# Nanobody variants at the surface of CutA

The target is the divalent-cation tolerance protein CutA.

Target sequence: MYSVALITCPNSTVAETIADTLVNRKLAACVNIIPSIKSVYVWEGKVEKSDELLLMAKTQSKLVPSLTEVVKEIHPYECPEIISLNIEGGYPPYLKWIMDSTS

The binder is a nanobody (VHH) with three variable loops, CDR1 to CDR3.

Starting sequence: EVQLVESGGGLVQAGGSLRLFCAASGFTSSLRVTAWLRQAPGKRREWVAMIIRSGVTFYADSVKDRFTISRDNAKNTVSLQMNSLKPEDTAIYFCAASPEGSFVPHEHFAHWGQGTQVTVSS

In silico complex, binder last:
């Protein structure tokens, strides 16, 4: 019923723009901005290490497709990381607040 | 052959202005993103400004309200207007771009220019 969408961003300006957009359009109740992550991956046969930011957007699972489309339109990456995890449970008043904030 | 060629760099006094140009040629599809990055001596390359196909722009905090990225689709150019320049803006400025359909992940760009020097004297 509820999900955390994980979105990786290249810098704080992009991260803040996406976070503001999702909250203002009621596509997320809250977006945490984790300001420093290290992304490790293989690119063109070599291990790359990039400094990035991670967004954790709390939302209803049914909104994840709409959230994804909005992020794709404004994200500067050609293939951005947008994945989701189910929220198995939690503090009921907070879960209700997610519903109320995205309705 | 795909090329990005920067121009407009030079020496300027603190408080002054410069306009950089990035001329794109040889692309067979429209650009998804074009960006200016810079590298100061002894430092890592950092992004400065980006413009995506829709026209949305992003700026690093250090240049916000002083620099403006603009695009001229008819001339296949992107420019960076740099006002109120400071000595810490001294760097080699690179243009980078990714065309539609490149599917590059993370902050990779499909094409890079060779860079233009900007030096801001105190």
């Amino acid at each position: 019923m509820y999900s955390v969408a994980l979105i990786t961003c290249p810098n704080s300006t992009v991260a803040e723009t996406i976070a503001d957009t999702l909250v203002n359009r009621k596509l997320a109740a809250c977006v945490n901005i984790i300001p420093s992550i290290k992304s490790v991956y293989v690119w063109e046969g070599k291990v790359e290490k990039s400094d990035e930011l991670l967004l954790m957007a709390k939302t209803q699972s049914k909104l994840v497709p709409s959230l994804t489309e909005v992020v794709k339109e404004i994200h500067p990456y050609e293939c951005p990381e947008i994945i989701s995890l189910n929220i198995e449970g939690g503090y009921p008043p907070y879960l209700k607040w997610i519903m109320d904030s995205t309705s | 052959e795909v090329q990005l060629v920067e121009s407009g760099g030079g020496l300027v006094q603190a408080g002054g202005s410069l306009r950089l140009f990035c001329a794109a040629s040889g692309f067979t599809s429209s650009l998804r993103v074009t960006a200016w990055l810079r590298q100061a001596p002894g430092k890592r390359r950092e992004w400065v400004a980006m413009i995506i196909r829709s026209g949305v722009t992003f700026y690093a905090d250090s240049v916000k309200d002083r620099f403006t990225i603009s695009r001229d689709n008819a001339k296949n150019t992107v420019s960076l207007q740099m006002n109120s320049l400071k000595p810490e803006d001294t760097a080699i400025y690179f243009c980078a771009a990714s065309p539609e359909g490149s599917f590059v992940p993370h902050e990779h760009f499909a094409h890079w220019g060779q860079g233009t020097q900007v030096t801001v004297s105190s």

Numbering is sequential along each chain and follows no antibody scheme. The site on CutA comprises helical residues (T13, V14, T17, K72, E73, I74), strand residues (S39, Y41, W43, E52) and loop residues (P10, N11, E44, and H75 to C79).

All structures and outcomes are predictions about the interface, untested by experiment. Each design is made from, and compared with, the current lead, which at first is the starting sequence. Mutations are always in the binder.

## 1. M50->Q and H106->Q

M50 in CDR2 rests on target P76, while H106 in CDR3 lies against target Y41 and hydrogen-bonds to target E52. The design underperforms the current lead in silico by a wide margin.

No reliable binding pose emerges. Placing a polar amide against the proline ring may be costly, as may losing the histidine's contacts, but the effects cannot be separated.

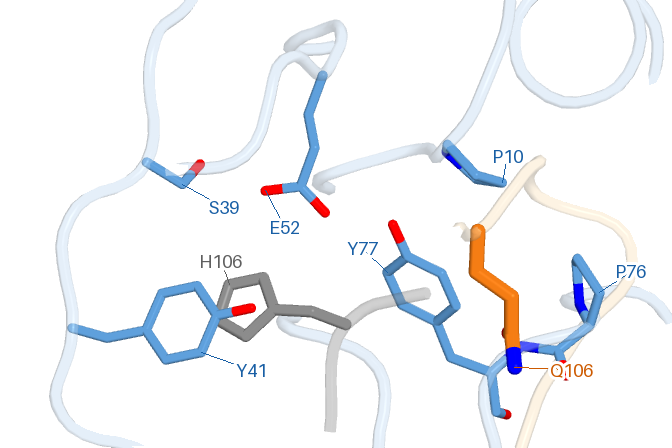
H106->Q overlaid on the current lead's pose, with the old side chain gray, the new one orange and target residues, including Y41 and E52, blue. In every panel, a dashed line is a polar contact in that particular model; a bond that most other predictions lack is treated as absent in the text.

## 2. H106->G

This mutation removes the side chain that reaches target Y41 and E52. The result is a predicted loss.

The nanobody can no longer be placed with confidence. Glycine offers neither packing surface nor a side-chain hydrogen bond, and its flexibility may also loosen CDR3.

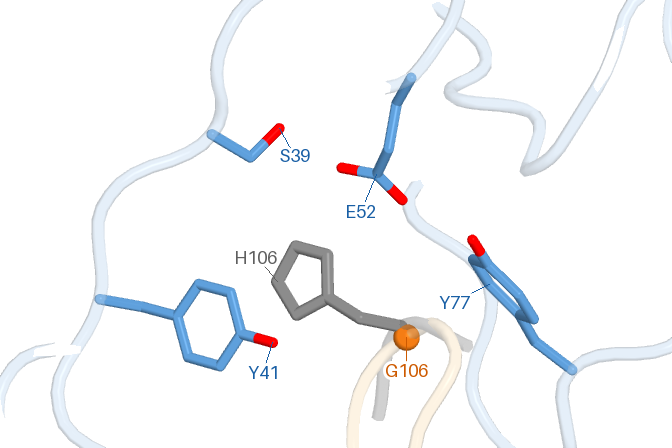
H106->G beside target S39, Y41, E52 and Y77.

## 3. G101->N and H106->L

In CDR3, the backbone of G101 hydrogen-bonds to target E78, and H106 spans target Y41 and E52. Together the mutations underperform in silico.

The pose is too uncertain to assign contacts. Leucine's side chain cannot hydrogen-bond to a glutamate, and asparagine may restrict a backbone shape that glycine allows. Either could contribute.

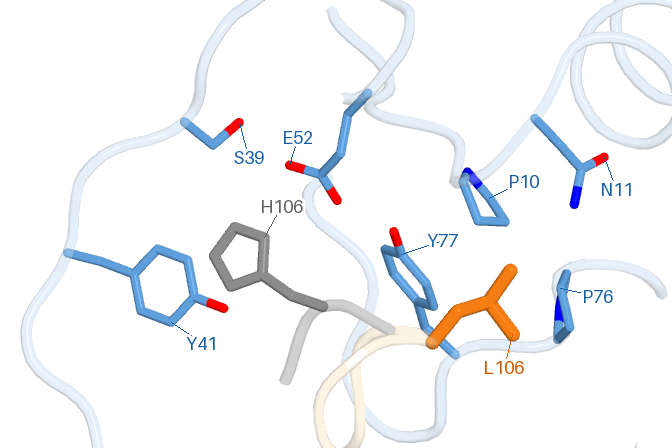
H106->L superimposed on the current lead's pose, near target Y41, E52 and Y77.

## 4. H106->N and H108->G

H106 contacts target Y41 and E52. Nearby, H108 hydrogen-bonds to target Y41 and lies against target Y41, W43 and E48. The design performs about level with the current lead in silico and is not carried forward.

N106 fits against target Y41, S50, E52 and Y77, while G108 makes no lasting contact. A compact polar residue can apparently stand in at position 106, and the ring at 108 seems dispensable in this pairing.

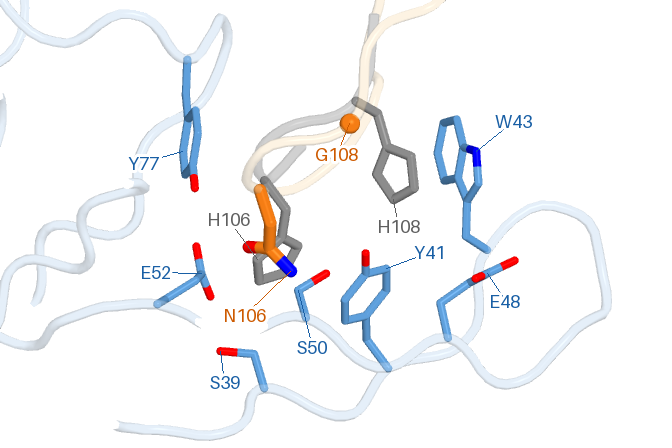
H106->N and H108->G among target Y41, W43, E48, S50 and E52.

## 5. R32->Q and F103->V

R32 in CDR1 forms a salt bridge with target E78 and hydrogen-bonds to the backbone of target K72 and H75. F103 in CDR3 leans on target E78. The pair yields a predicted gain and becomes the current lead.

Q32 hydrogen-bonds to the backbone of target H75 and P76 and lies along target P76 to E78, whereas V103 only grazes target C79. Binder V33 now meets target P76, binder R53 takes over the salt bridge, and binder S54 bonds to the backbone of target E73. A closer fit around this loop may explain the gain, though neither mutation is tested alone.

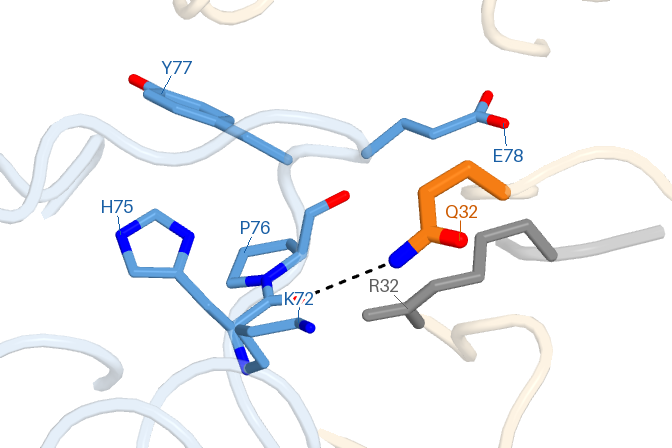
R32->Q with target K72 and H75 to E78.

## 6. V33->W

V33 in CDR1 sits against target P76. With tryptophan here, the design underperforms in silico.

W33 reaches target Y77 instead, and binder Q32 loses its packing on target P76 and its hydrogen bonds to the target backbone. The bulky indole probably displaces its neighbor, costing more than the new contact supplies.

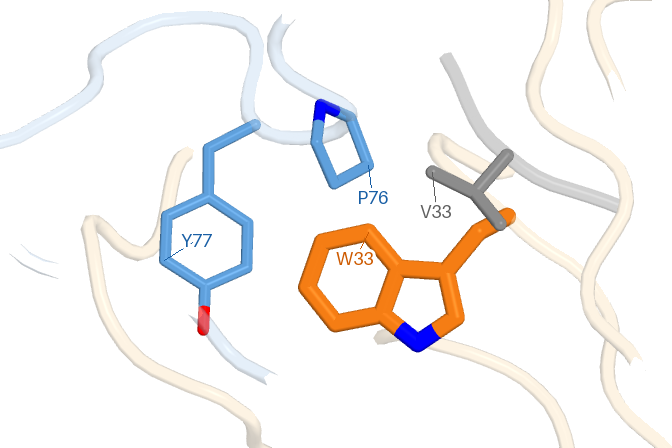
V33->W next to target P76 and Y77.

## 7. S54->H and H108->Y

S54 in CDR2 hydrogen-bonds to the backbone of target E73. H108 bonds to target Y41 and also touches target W43 and E48. A large predicted loss follows.

The modelled complex has no dependable arrangement. Both replacements are larger than the residues they succeed, so crowding at either position is plausible.

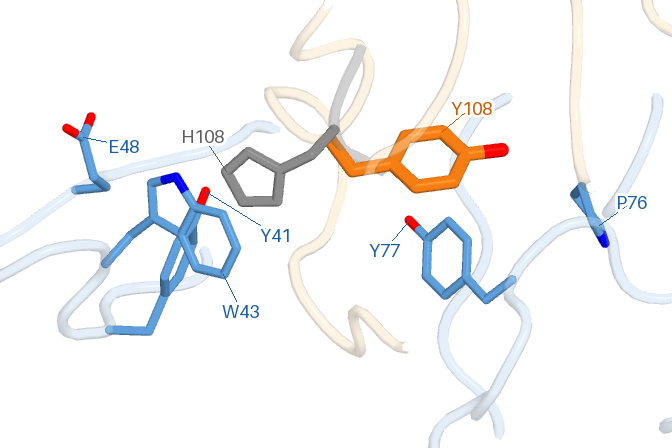
H108->Y near target Y41, W43 and E48.

## 8. G101->T

In the current lead, G101 only brushes target E78. The threonine design underperforms heavily in silico.

T101 has no persistent contact with CutA, and the contacts do not explain so large a loss. CDR3 may need a backbone conformation here that is easy for glycine and strained for a beta-branched residue.

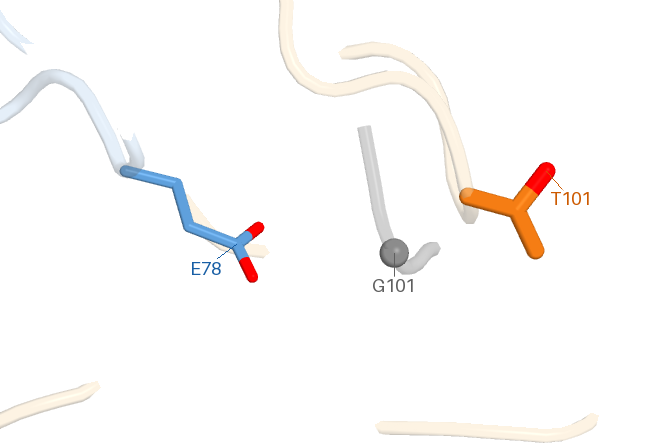
G101->T beside target E78.

## 9. I52->Y and V104->F

I52 in CDR2 nestles against target I74 and P76, and V104 in CDR3 against target Y41 and W43. The predicted loss is large.

No trustworthy pose is obtained. Both aliphatic side chains already meet the target, so there may be too little room for an aromatic ring at one or both sites.

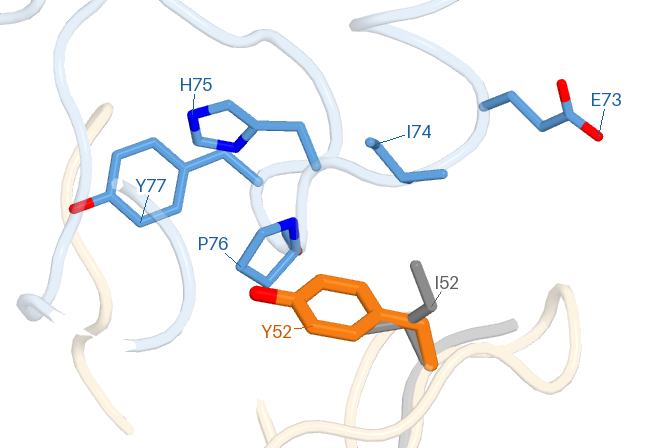
I52->Y overlaid on the current lead's pose, alongside target E73 to Y77.

## 10. V56->A

V56 in CDR2 makes a hydrophobic contact with target I74. The alanine design falls far behind the current lead in silico.

Its position on CutA is unresolved. Alanine is probably too short to cover the isoleucine, which suggests that this small nonpolar contact matters, although valine could also support the shape of CDR2.

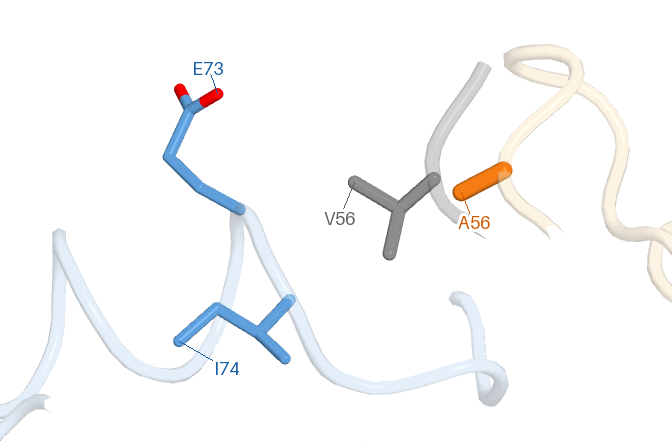
V56->A with target E73 and I74.

## 11. F58->W and Y59->V

F58 in CDR2 covers target T13, V14, T17 and P76, and the backbone of Y59 hydrogen-bonds to target T13. These mutations bring a large predicted loss.

New contacts cannot be assigned reliably. Tryptophan may be too large for the space beside the helix, or valine may shift the backbone that makes the hydrogen bond.

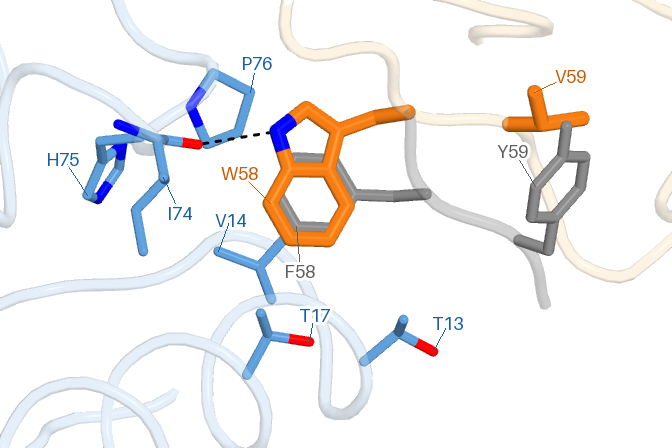
F58->W and Y59->V facing target T13, V14, T17 and P76.

## 12. P105->F

P105 in CDR3 makes only glancing contact with target E52, Y77 and C79 to E81. Phenylalanine underperforms proline in silico.

F105 settles on target C79, and binder V104 gains a backbone hydrogen bond with target E78. However, binder Q32 and V33 lose their packing on target P76, and Q32 its bond to target H75. The new CDR3 contacts seem to come at the expense of CDR1.

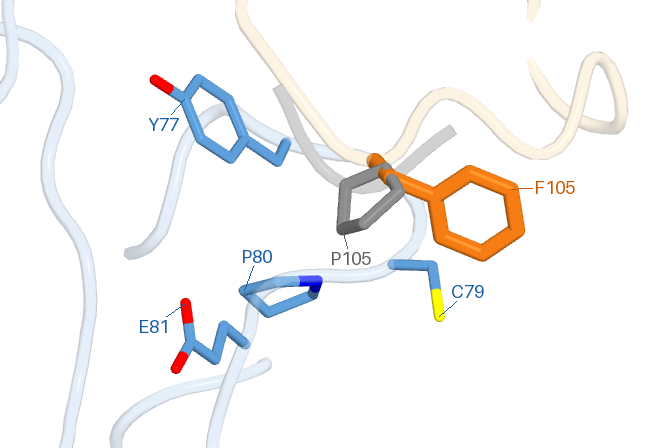
P105->F near target Y77, C79, P80 and E81.

## 13. R53->Y and S54->T

In CDR2, R53 pairs with the charge of target E78, and S54 bonds to the backbone of target E73. The outcome is a predicted loss.

T54 keeps that hydrogen bond and adds packing against target E73, but Y53 finds no stable partner. Losing the salt bridge is the likelier cause, though the mutations are not tested separately.

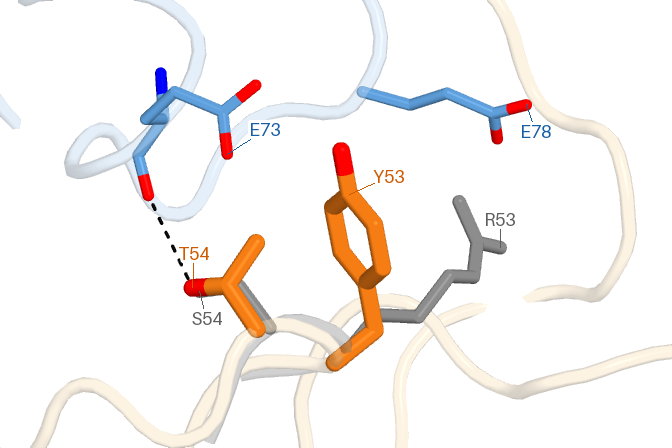
R53->Y and S54->T with target E73 and E78.

## 14. Q32->Y and V104->P

Q32 bonds to the backbone of target H75 and P76 and lies along target P76 to E78. V104 touches target Y41 and W43. The design outperforms the current lead in silico by a wide margin and replaces it.

Y32 keeps the packing and hydrogen-bonds to the backbone of target H75 and Y77. P104 rests on target W43 and makes a backbone-to-backbone hydrogen bond with target C79. The backbones of binder G101 and V103 now bond to target E78, although that glutamate loses its salt bridge to binder R53 and lies near the like charge of binder E100.

Tyrosine offers a broad ring with a polar tip, and proline may hold CDR3 in a shape that suits the target loop. Their separate contributions are unknown.

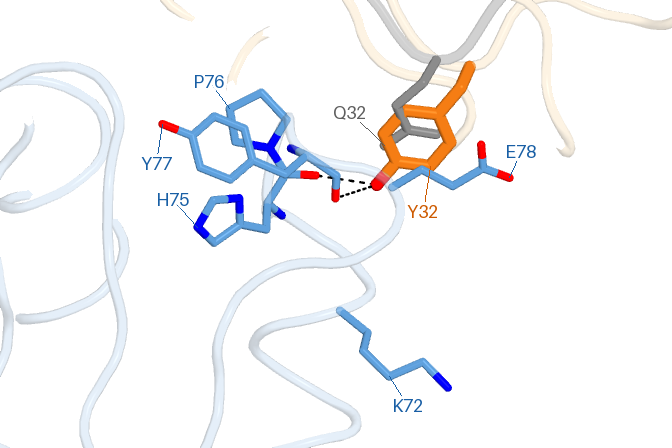
Q32->Y against target K72 and H75 to E78.

## 15. M50->L

M50 in CDR2 contacts the ring of target P76. Exchanging it for leucine produces a large predicted loss.

L50 still touches that proline, but CDR3 rearranges. Despite some new contacts, binder V103 lets go of target E78, and binder P104 loses its backbone bond with target C79. Branched leucine may fit less well than flexible methionine and so shift the neighboring loop.

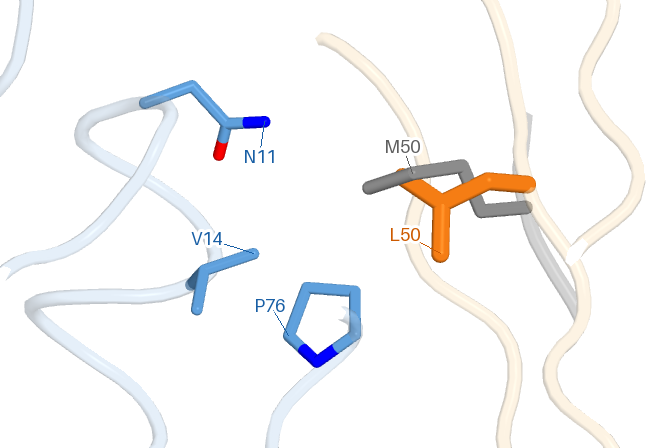
M50->L among target N11, V14 and P76.

## 16. V103->F

V103 lies against target E78 and hydrogen-bonds to it through the backbone. Returning to the starting phenylalanine gives a predicted gain, and this design becomes the current lead.

F103 retains those interactions and extends to target C79, while binder H106 adds contact with target Y77. The larger ring probably covers the loop more fully. This hints that valine was not the source of the gain in design 5, though the surrounding residues differ.

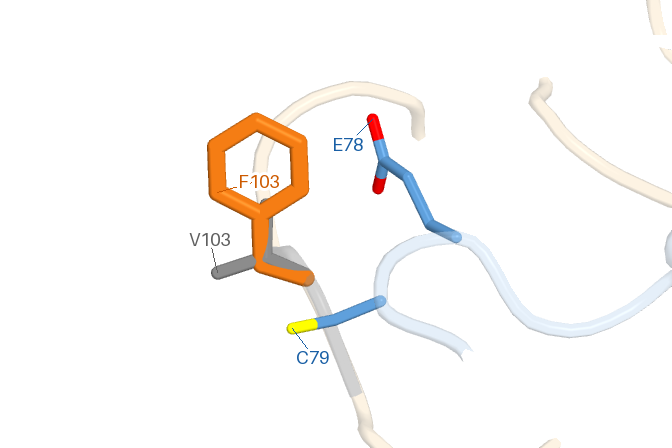
V103->F beside target E78 and C79.

## 17. F58->Y and E100->A

F58 lies across target T13, V14, T17 and P76, and E100 in CDR3 sits near the like-charged target E78. In silico, performance is essentially unchanged, and the current lead stays.

Y58 keeps the packing and adds a hydrogen bond to the backbone of target I74. A100 removes the charge pairing and scarcely reaches target E78. Meanwhile, binder H106 loses contact with target Y77, and binder H108 with target W43. These effects may cancel, or each may be small.

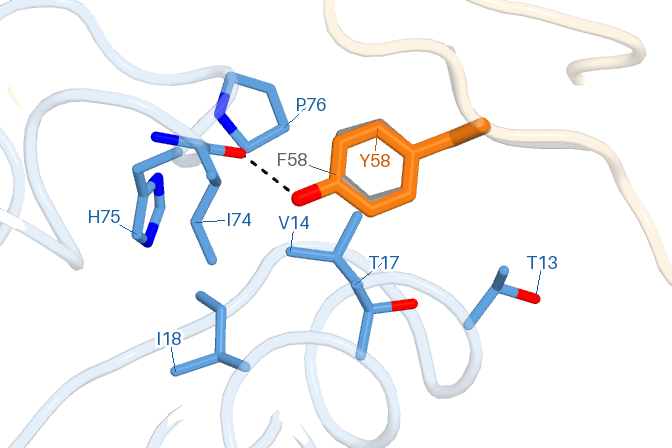
F58->Y with target T13, V14, T17, I74 and P76.

## The preferred design and its interface

Design 16 is the best overall. It far outperforms the start in silico and has a confidently predicted interface. With position 103 back to phenylalanine, its net mutations are R32->Y and V104->P.

Final sequence: EVQLVESGGGLVQAGGSLRLFCAASGFTSSLYVTAWLRQAPGKRREWVAMIIRSGVTFYADSVKDRFTISRDNAKNTVSLQMNSLKPEDTAIYFCAASPEGSFPPHEHFAHWGQGTQVTVSS

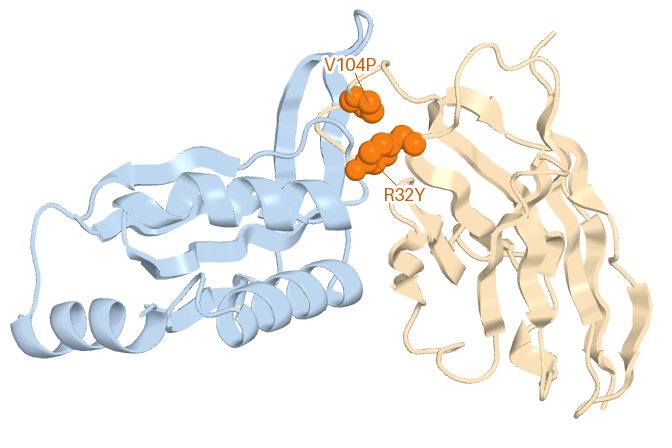
The whole final complex, with CutA pale blue, the nanobody pale orange and the side chains that differ from the start as orange spheres.

The predictions favor a binder that grips the CutA loop from H75 to C79 through close packing and hydrogen bonds involving the backbone. Tyrosine at binder position 32 together with proline at 104 serves this best, with phenylalanine at 103 covering target E78 and C79. The backbone of binder residues 101 to 103 engages target E78 without a salt bridge, and glycine is preferred at 101.

Around target I74, P76 and the helix bearing T13 to T17, the models favor nonpolar binder side chains of closely matched size: methionine at 50, isoleucine at 52, valine at 56 and phenylalanine, or possibly tyrosine, at 58. A small hydroxyl residue at 54 reaches the backbone of target E73. Facing target Y41 and E52, position 106 suits histidine or perhaps asparagine.

The predictions disfavor trimming binder position 56 to alanine or 106 to glycine, placing leucine at 50 or threonine at 101, and adding large rings at 33 or 105. Extra bulk at 52, 54, 104 or 108 and tryptophan at 58 are also suspect, though tested only in pairs. Above all, they weigh against gaining a local contact at the cost of the hold on the target loop.